# Redesigning a nanobody against a Desulfobacterales cytoplasmic protein

The target is a cytoplasmic protein from Desulfobacterales, or possibly one domain of it: MTANNDQDDIVIIPHNKLKPETLQALIEDFVGREGSDYGKVKFSFEEKMQQVRRKLRSGRAMITFDQKSQTCNIVSENDPRVKAALNPGK

The starting nanobody, numbered sequentially along its chain: QVQLQESGGGLVQAGGSLKLSCTASGLDSSNYIMGWFRQIARKKREFVASIFSDIGFINYLDSVKGRFIISRDDAKNTLYLQMNSLKPEDTAVYYCAASRLGTGFSTADQVSYWGQGTQVTVSS

Predicted starting complex, target first:
Amino acid sequence: MTANNDQDDIVIIPHNKLKPETLQALIEDFVGREGSDYGKVKFSFEEKMQQVRRKLRSGRAMITFDQKSQTCNIVSENDPRVKAALNPGK
Amino acid sequence: QVQLQESGGGLVQAGGSLKLSCTASGLDSSNYIMGWFRQIARKKREFVASIFSDIGFINYLDSVKGRFIISRDDAKNTLYLQMNSLKPEDTAVYYCAASRLGTGFSTADQVSYWGQGTQVTVSS
Repeated sequence: MTANNDQDDIVIIPHNKLKPETLQALIEDFVGREGSDYGKVKFSFEEKMQQVRRKLRSGRAMITFDQKSQTCNIVSENDPRVKAALNPGK
Repeated sequence: QVQLQESGGGLVQAGGSLKLSCTASGLDSSNYIMGWFRQIARKKREFVASIFSDIGFINYLDSVKGRFIISRDDAKNTLYLQMNSLKPEDTAVYYCAASRLGTGFSTADQVSYWGQGTQVTVSS
């Protein structure tokens, strides 16, 4: 292995590379996993969806694909794995 | 109502080839990771191959790499598995499967929808 193991399995997906219905389903799944127990019912489900969309459009959140688990996720631009993927060492 | 329909199974001699098909109805398979599992005898269903069409990612079980080719025809909403250089140990019931993107496609527990299965028997 030429690179450190965990970061070679993460790929950043531009949100505009996904079909609109695929992106919608991913955002719904992500928001549904967070629930409302955290911070009480501060925002509606639809409002949380729009917040995620705005973060993706502005680049403050990124879509990741883990090649081992074959799982998509939405993470902050400041996530260490995102920074590593955008600036891979040779 | 979601349905995955497999076809193309059968009896084949070792070294032979088969092509499995899976037609999806009631879902847009582009919103899912699609692929194949197999069940050998009384074992758990094991991952064989997967495809995430939007980004072109394809994955294979190590023992089938180079022999099996997964592909998809978007216009027909149909998934294929070309199986070449078949061995007796490939004998199994093969299942078409779909999982949500946030869940993954590494184990049977992650699958949202299954086909009915198609038997592949490889004689020596």

All structures and binding changes here are computed predictions, not measurements.

## 1. Might the nanobody's N31→D mutant be expected to bind more poorly?

Yes, poorer binding is expected. In CDR1, N31 rests against the target's E21 and hydrogen-bonds to its T22. Aspartate puts a negative charge beside that glutamate, so repulsion is plausible, though the mutant cannot be placed reliably enough to tell.

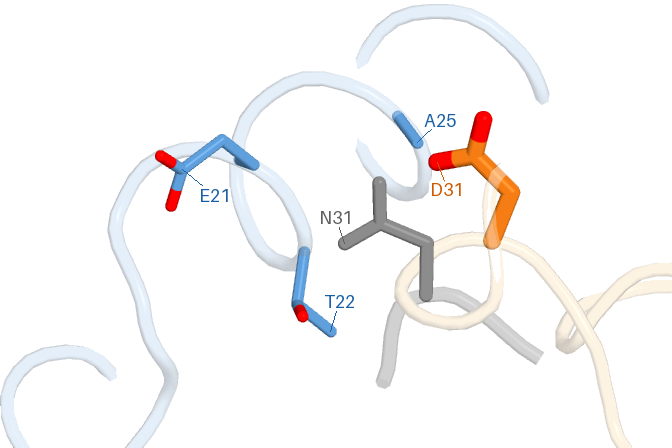
N31→D near the target's E21, T22 and A25, with the old side chain gray, the new one orange and target residues blue. Each close-up shows one of several predicted models, with close polar atoms joined by dashes; some don't hold up in repeat predictions, and the text doesn't count them.

## 2. How would you characterise the impact of G102→A on the bound state?

The modelled bound state is stabilised. This CDR3 glycine only grazes the target, whereas alanine packs against the target's helical D29, perhaps filling a small gap. The binder's N31 also settles against the target's A25, although some hydrogen bonds disappear elsewhere. This mutant becomes the incumbent, the best design so far and the base for further replacements.

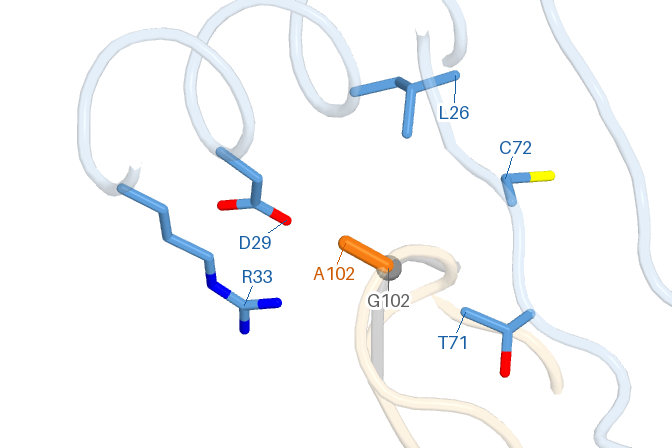
G102→A among the target's L26, D29, R33, T71 and C72.

## 3. Does S50→R/I55→V/L101→I sacrifice binding strength?

Yes, a great deal of predicted strength is lost. In CDR2, S50 hydrogen-bonds to the target's Q70, and I55 lies against its I13, K17 and F65. In CDR3, L101 packs against the target's C72 and pairs backbones with it. The mutant has no dependable pose, and no single replacement can be blamed.

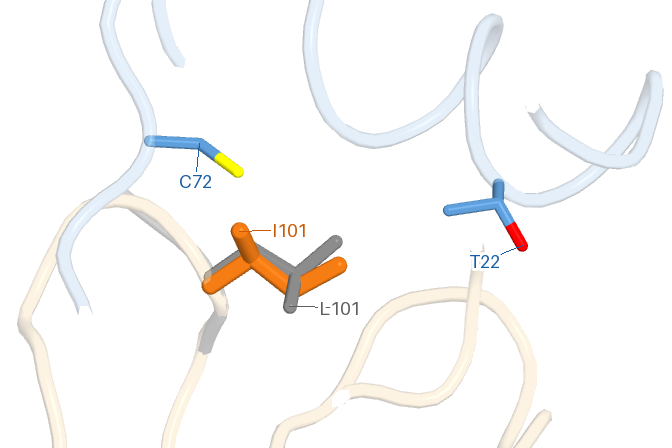
L101→I by the target's T22 and C72, with the mutant laid onto the earlier pose.

## 4. True or false: with A102 in place, N31→D strengthens binding.

False; predicted binding gets much weaker. The incumbent's N31 now leans on the target's A25, but aspartate again leaves the pose uncertain. An acid seems unwelcome beside this helix in either background.

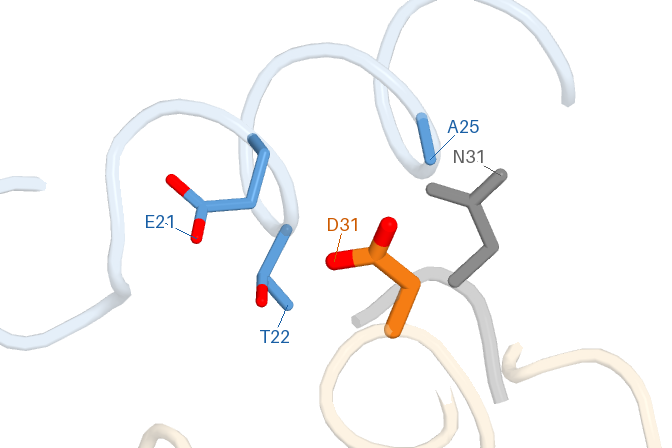
N31→D near the target's E21, T22 and A25, with the mutant laid onto the earlier pose.

## 5. Is complex formation favoured or disfavoured by S29→L?

Disfavoured, according to the prediction. Neither serine nor leucine at this CDR1 position keeps steady contact with the target. Elsewhere, the binder's F57 trades the target's Q70 for V11, and N31 trades the target's A25 for T22, but these shifts offer no clear explanation.

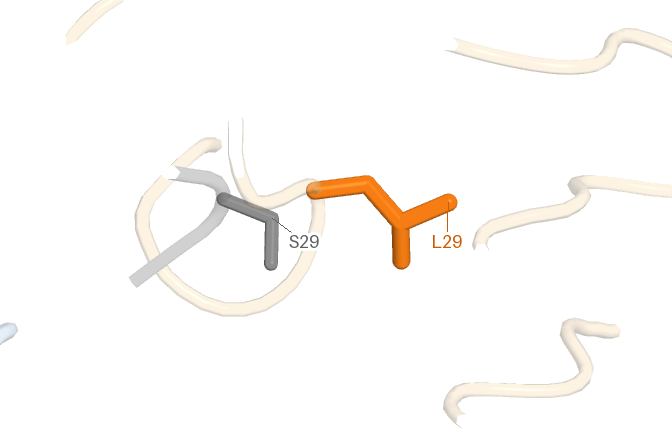
S29→L, with no target residue close enough to draw.

## 6. Might S50→I/T103→K/G104→N be expected to weaken binding?

Yes, far poorer binding is expected. Isoleucine still touches the target's Q70 but cannot make the serine's hydrogen bond. In CDR3, K103 remains peripheral and N104 gains packing against the target's S69. The binder's D54 also loses packing against the target's K19 and T22. The missing hydrogen bond may matter, but these replacements cannot be judged separately.

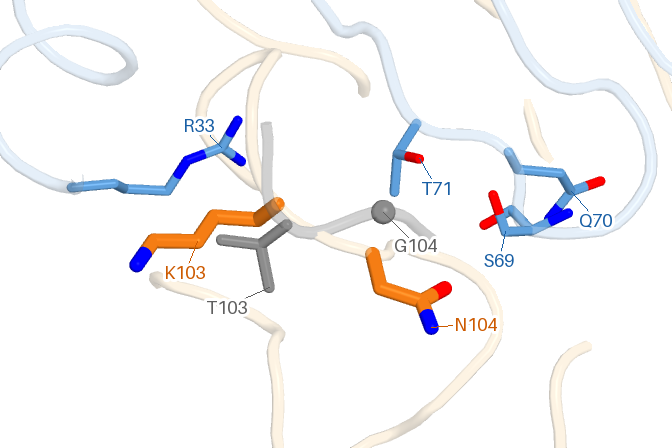
G104→N and T103→K near the target's R33, S69, Q70 and T71.

## 7. What does D28→N do to the bound state?

The modelled bound state is essentially unaltered. The incumbent's D28, in CDR1, has no lasting target contact, and asparagine merely brushes the target's E21. The charge seems to matter little in this pose, and D28 stays.

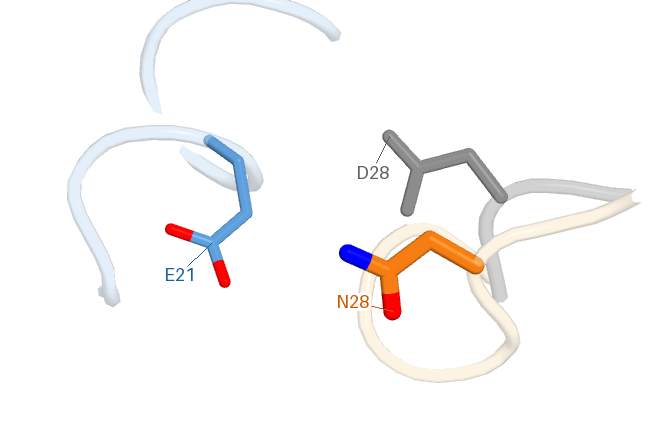
D28→N beside the target's E21.

## 8. Does S106→N cost binding strength?

No, predicted strength is preserved. In CDR3, asparagine keeps the serine's packing against the target's S69 and adds hydrogen bonds to its Q70 and K68 backbone. Meanwhile the binder's F105 loses its backbone pairing with the target's S69. Gains and losses may cancel, and the incumbent stands.

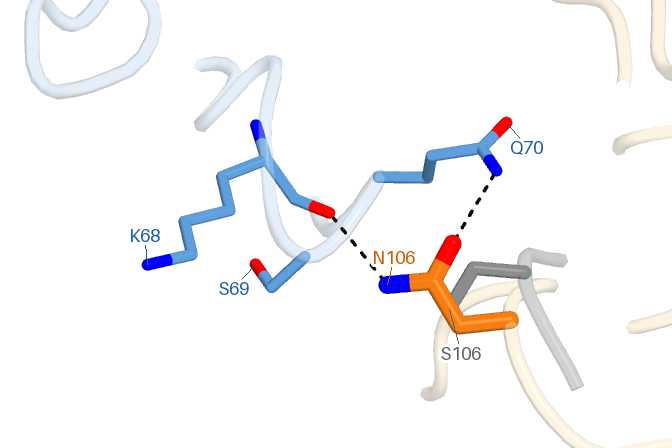
S106→N by the target's K68, S69 and Q70.

## 9. True or false: F52→M/I55→W/F105→H tightens binding.

False; predicted binding is far weaker. In CDR2, F52 and I55 cover a largely hydrophobic target patch that includes I13, L18, F65 and C72, while CDR3's F105 lies against the target's Q70. Reshaping them together may spoil the fit, but without a credible pose the cause stays open.

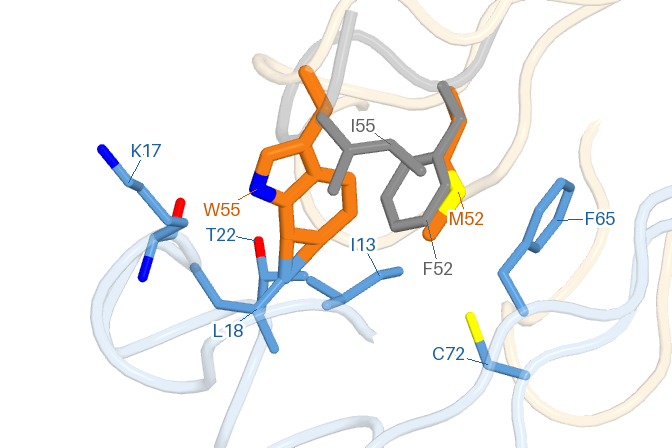
I55→W and F52→M among the target's I13, K17, L18, T22, F65 and C72.

## 10. Does R100→L favour or disfavour complex formation?

It strongly disfavours the modelled complex. In CDR3, R100 forms a salt bridge with the target's D29. Leucine is shorter and uncharged, and makes no steady contact in its place. As a lone replacement, this is good evidence that the charge pair matters.

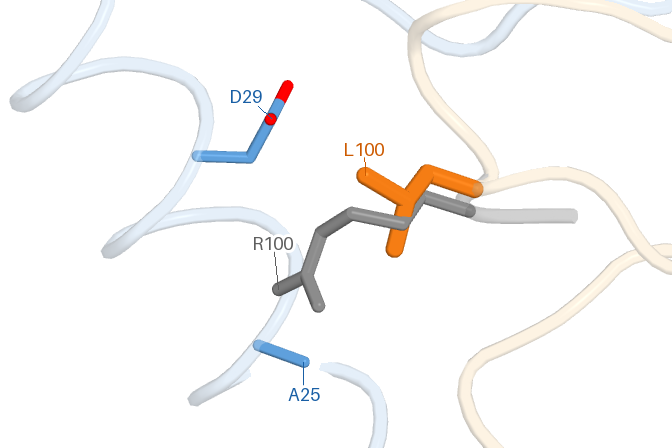
R100→L near the target's A25 and D29.

## 11. Might the D54→V mutant be expected to bind less well?

No; it should bind better. In CDR2, D54 packs against the target's L18, K19 and T22, hydrogen-bonding to T22 and the K19 backbone. Valine instead packs against the target's K17 and L18, and its backbone hydrogen-bonds to K17. The binder's D28 also gains a salt bridge with the target's K19.

A nonpolar side chain plausibly suits this edge of the hydrophobic patch, since partly burying an aspartate means stripping away its water. The mutant becomes the incumbent.

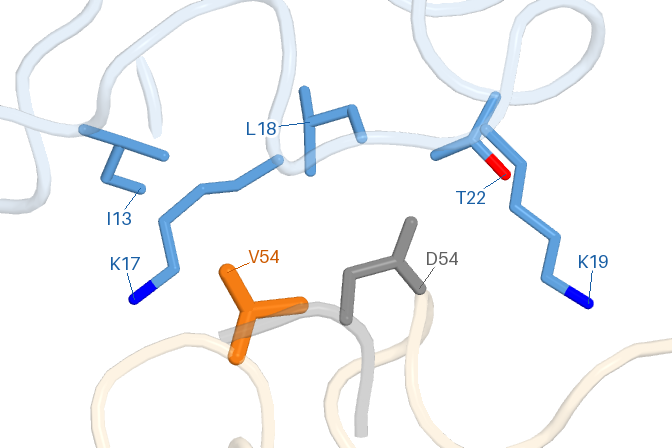
D54→V among the target's I13, K17, L18, K19 and T22.

## 12. How does N31→L affect the bound state?

The modelled bound state is destabilised. The incumbent's N31 now packs against the target's K19 and T22 and hydrogen-bonds to the K19 backbone. Leucine keeps only the T22 contact. Together with the aspartate results, this suggests the site prefers a neutral, polar side chain.

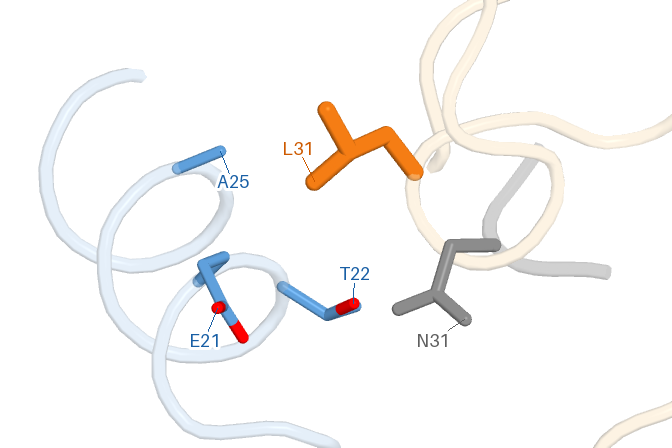
N31→L near the target's E21, T22 and A25, with the old binder laid onto the new pose.

## 13. Does N31→F/S50→R/F105→W give up binding strength?

Yes, predicted strength falls sharply. All three side chains grow, N31 beside the target's K19 and T22, and S50 and F105 beside its Q70. Crowding is a reasonable guess, but no trustworthy pose emerges to show where.

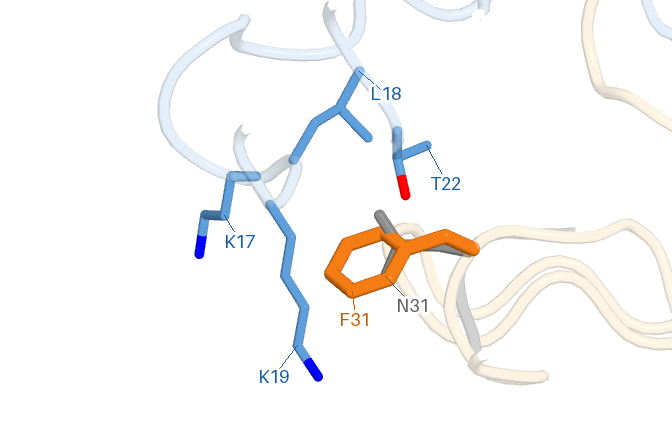
N31→F by the target's K17, L18, K19 and T22.

## 14. True or false: V111→I improves binding.

False; predicted binding is essentially unchanged. Neither side chain at this CDR3 position steadily touches the target. The binder's N31 loses its contacts with the target's K19, while F105 gains a backbone hydrogen bond to the target's Q70, with no apparent net effect. V111 stays.

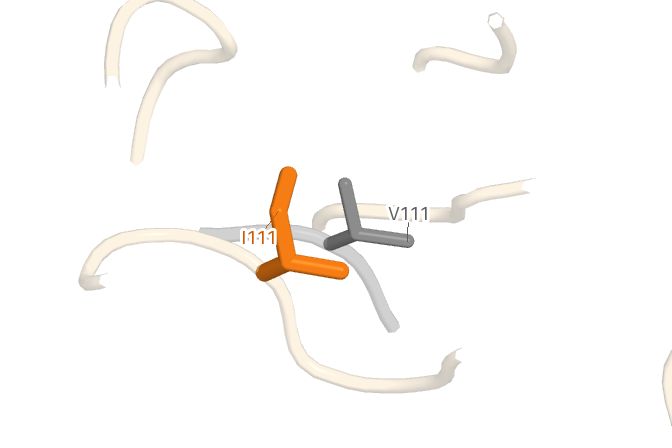
V111→I, with no target residue within drawing range.

## 15. Is complex formation helped or hindered by S29→L/T103→S/S112→N?

Helped, in the prediction, and the mutant becomes the incumbent. The binder's positions 29 and 112 make no steady target contact, and S103, like threonine, only skims the target's T71. Yet in CDR3, F105 now pairs backbones with the target's Q70, and S106 hydrogen-bonds to the backbone of its K68 and S69. The binder's N31 loses its hydrogen bond to the target's K19.

Better seating of CDR3 may explain the gain, but no single replacement earns the credit. S29→L alone was predicted to hurt an earlier design.

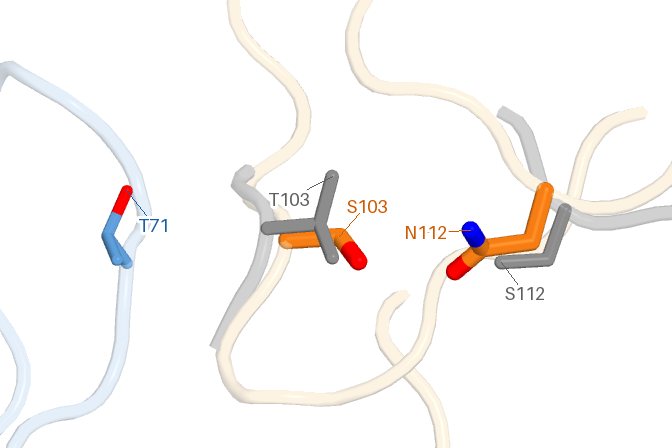
T103→S and S112→N, with the target's T71.

## 16. Might F52→Y be expected to loosen binding?

Yes, poorer binding is expected. The binder's F52 packs against the target's I13, F65 and C72, while tyrosine keeps only F65. The backbone pairing between the binder's F105 and the target's Q70 also goes. The added hydroxyl probably fits badly in this nonpolar spot.

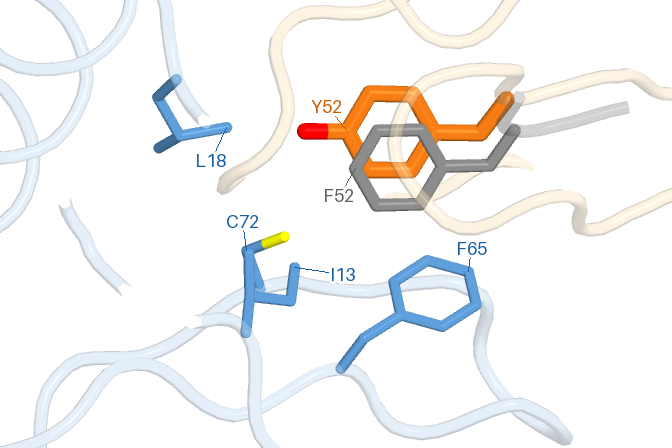
F52→Y among the target's I13, L18, F65 and C72.

## 17. What is the impact of F57→V/S106→Y/Q110→N on the bound state?

The modelled bound state is greatly destabilised. In CDR2, F57 spans the target's F65, Q67 and Q70, but valine reaches only F65. Y106 loses the serine's hydrogen bonds to the target's K68 and S69 backbone, and N110 gives up only glancing contacts. The losses at binder positions 57 and 106 look more important, though neither is isolated here.

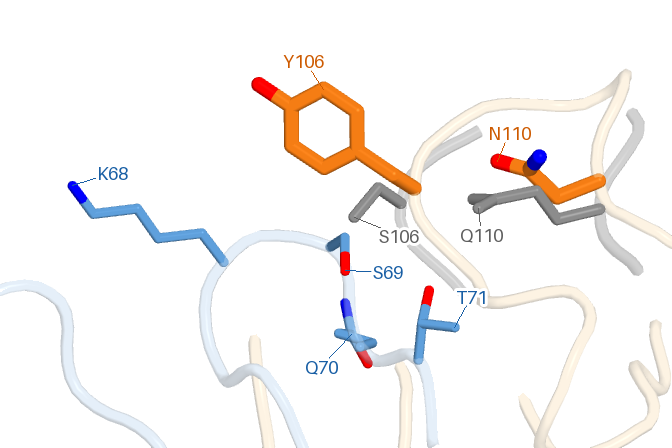
S106→Y and Q110→N near the target's K68, S69, Q70 and T71.

## The best design and what the target wants

Mutant 15 is the overall best, carrying S29→L/D54→V/G102→A/T103→S/S112→N. It is predicted to bind far better than the start, with moderate confidence in the modelled interface.

Its sequence: QVQLQESGGGLVQAGGSLKLSCTASGLDLSNYIMGWFRQIARKKREFVASIFSVIGFINYLDSVKGRFIISRDDAKNTLYLQMNSLKPEDTAVYYCAASRLASGFSTADQVNYWGQGTQVTVSS

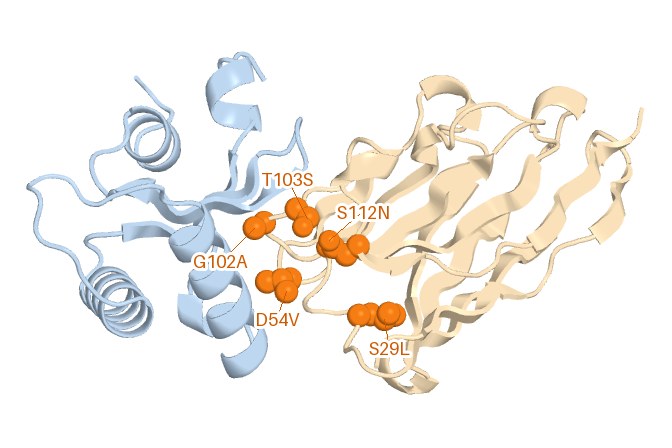
The whole final complex, with the target pale blue, the binder pale orange and side chains that differ from the start as orange spheres.

The predictions favour nonpolar cover for the target's patch around I13, L18, F65 and C72, supplied by the binder's F52, V54, I55, F57 and L101. Single replacements support phenylalanine over tyrosine at 52 and valine over aspartate at 54. The others were changed only in groups.

Opposite the target's D29, the predictions favour arginine at binder position 100 and a small alanine at 102. Near the target's K19 and T22, neutral, polar N31 is preferred, with the binder's D28 pairing with that lysine. Along the target's K68 to C72, the best design hydrogen-bonds through the backbones of L101 and F105 and through compact polar residues at 50 and 106, where 106 also tolerates asparagine.

The predictions argue against aspartate or leucine at binder position 31, a hydroxyl on the ring at 52, and losing the charge at 100. Larger side chains at 50 also look risky, although that evidence comes only from combined replacements.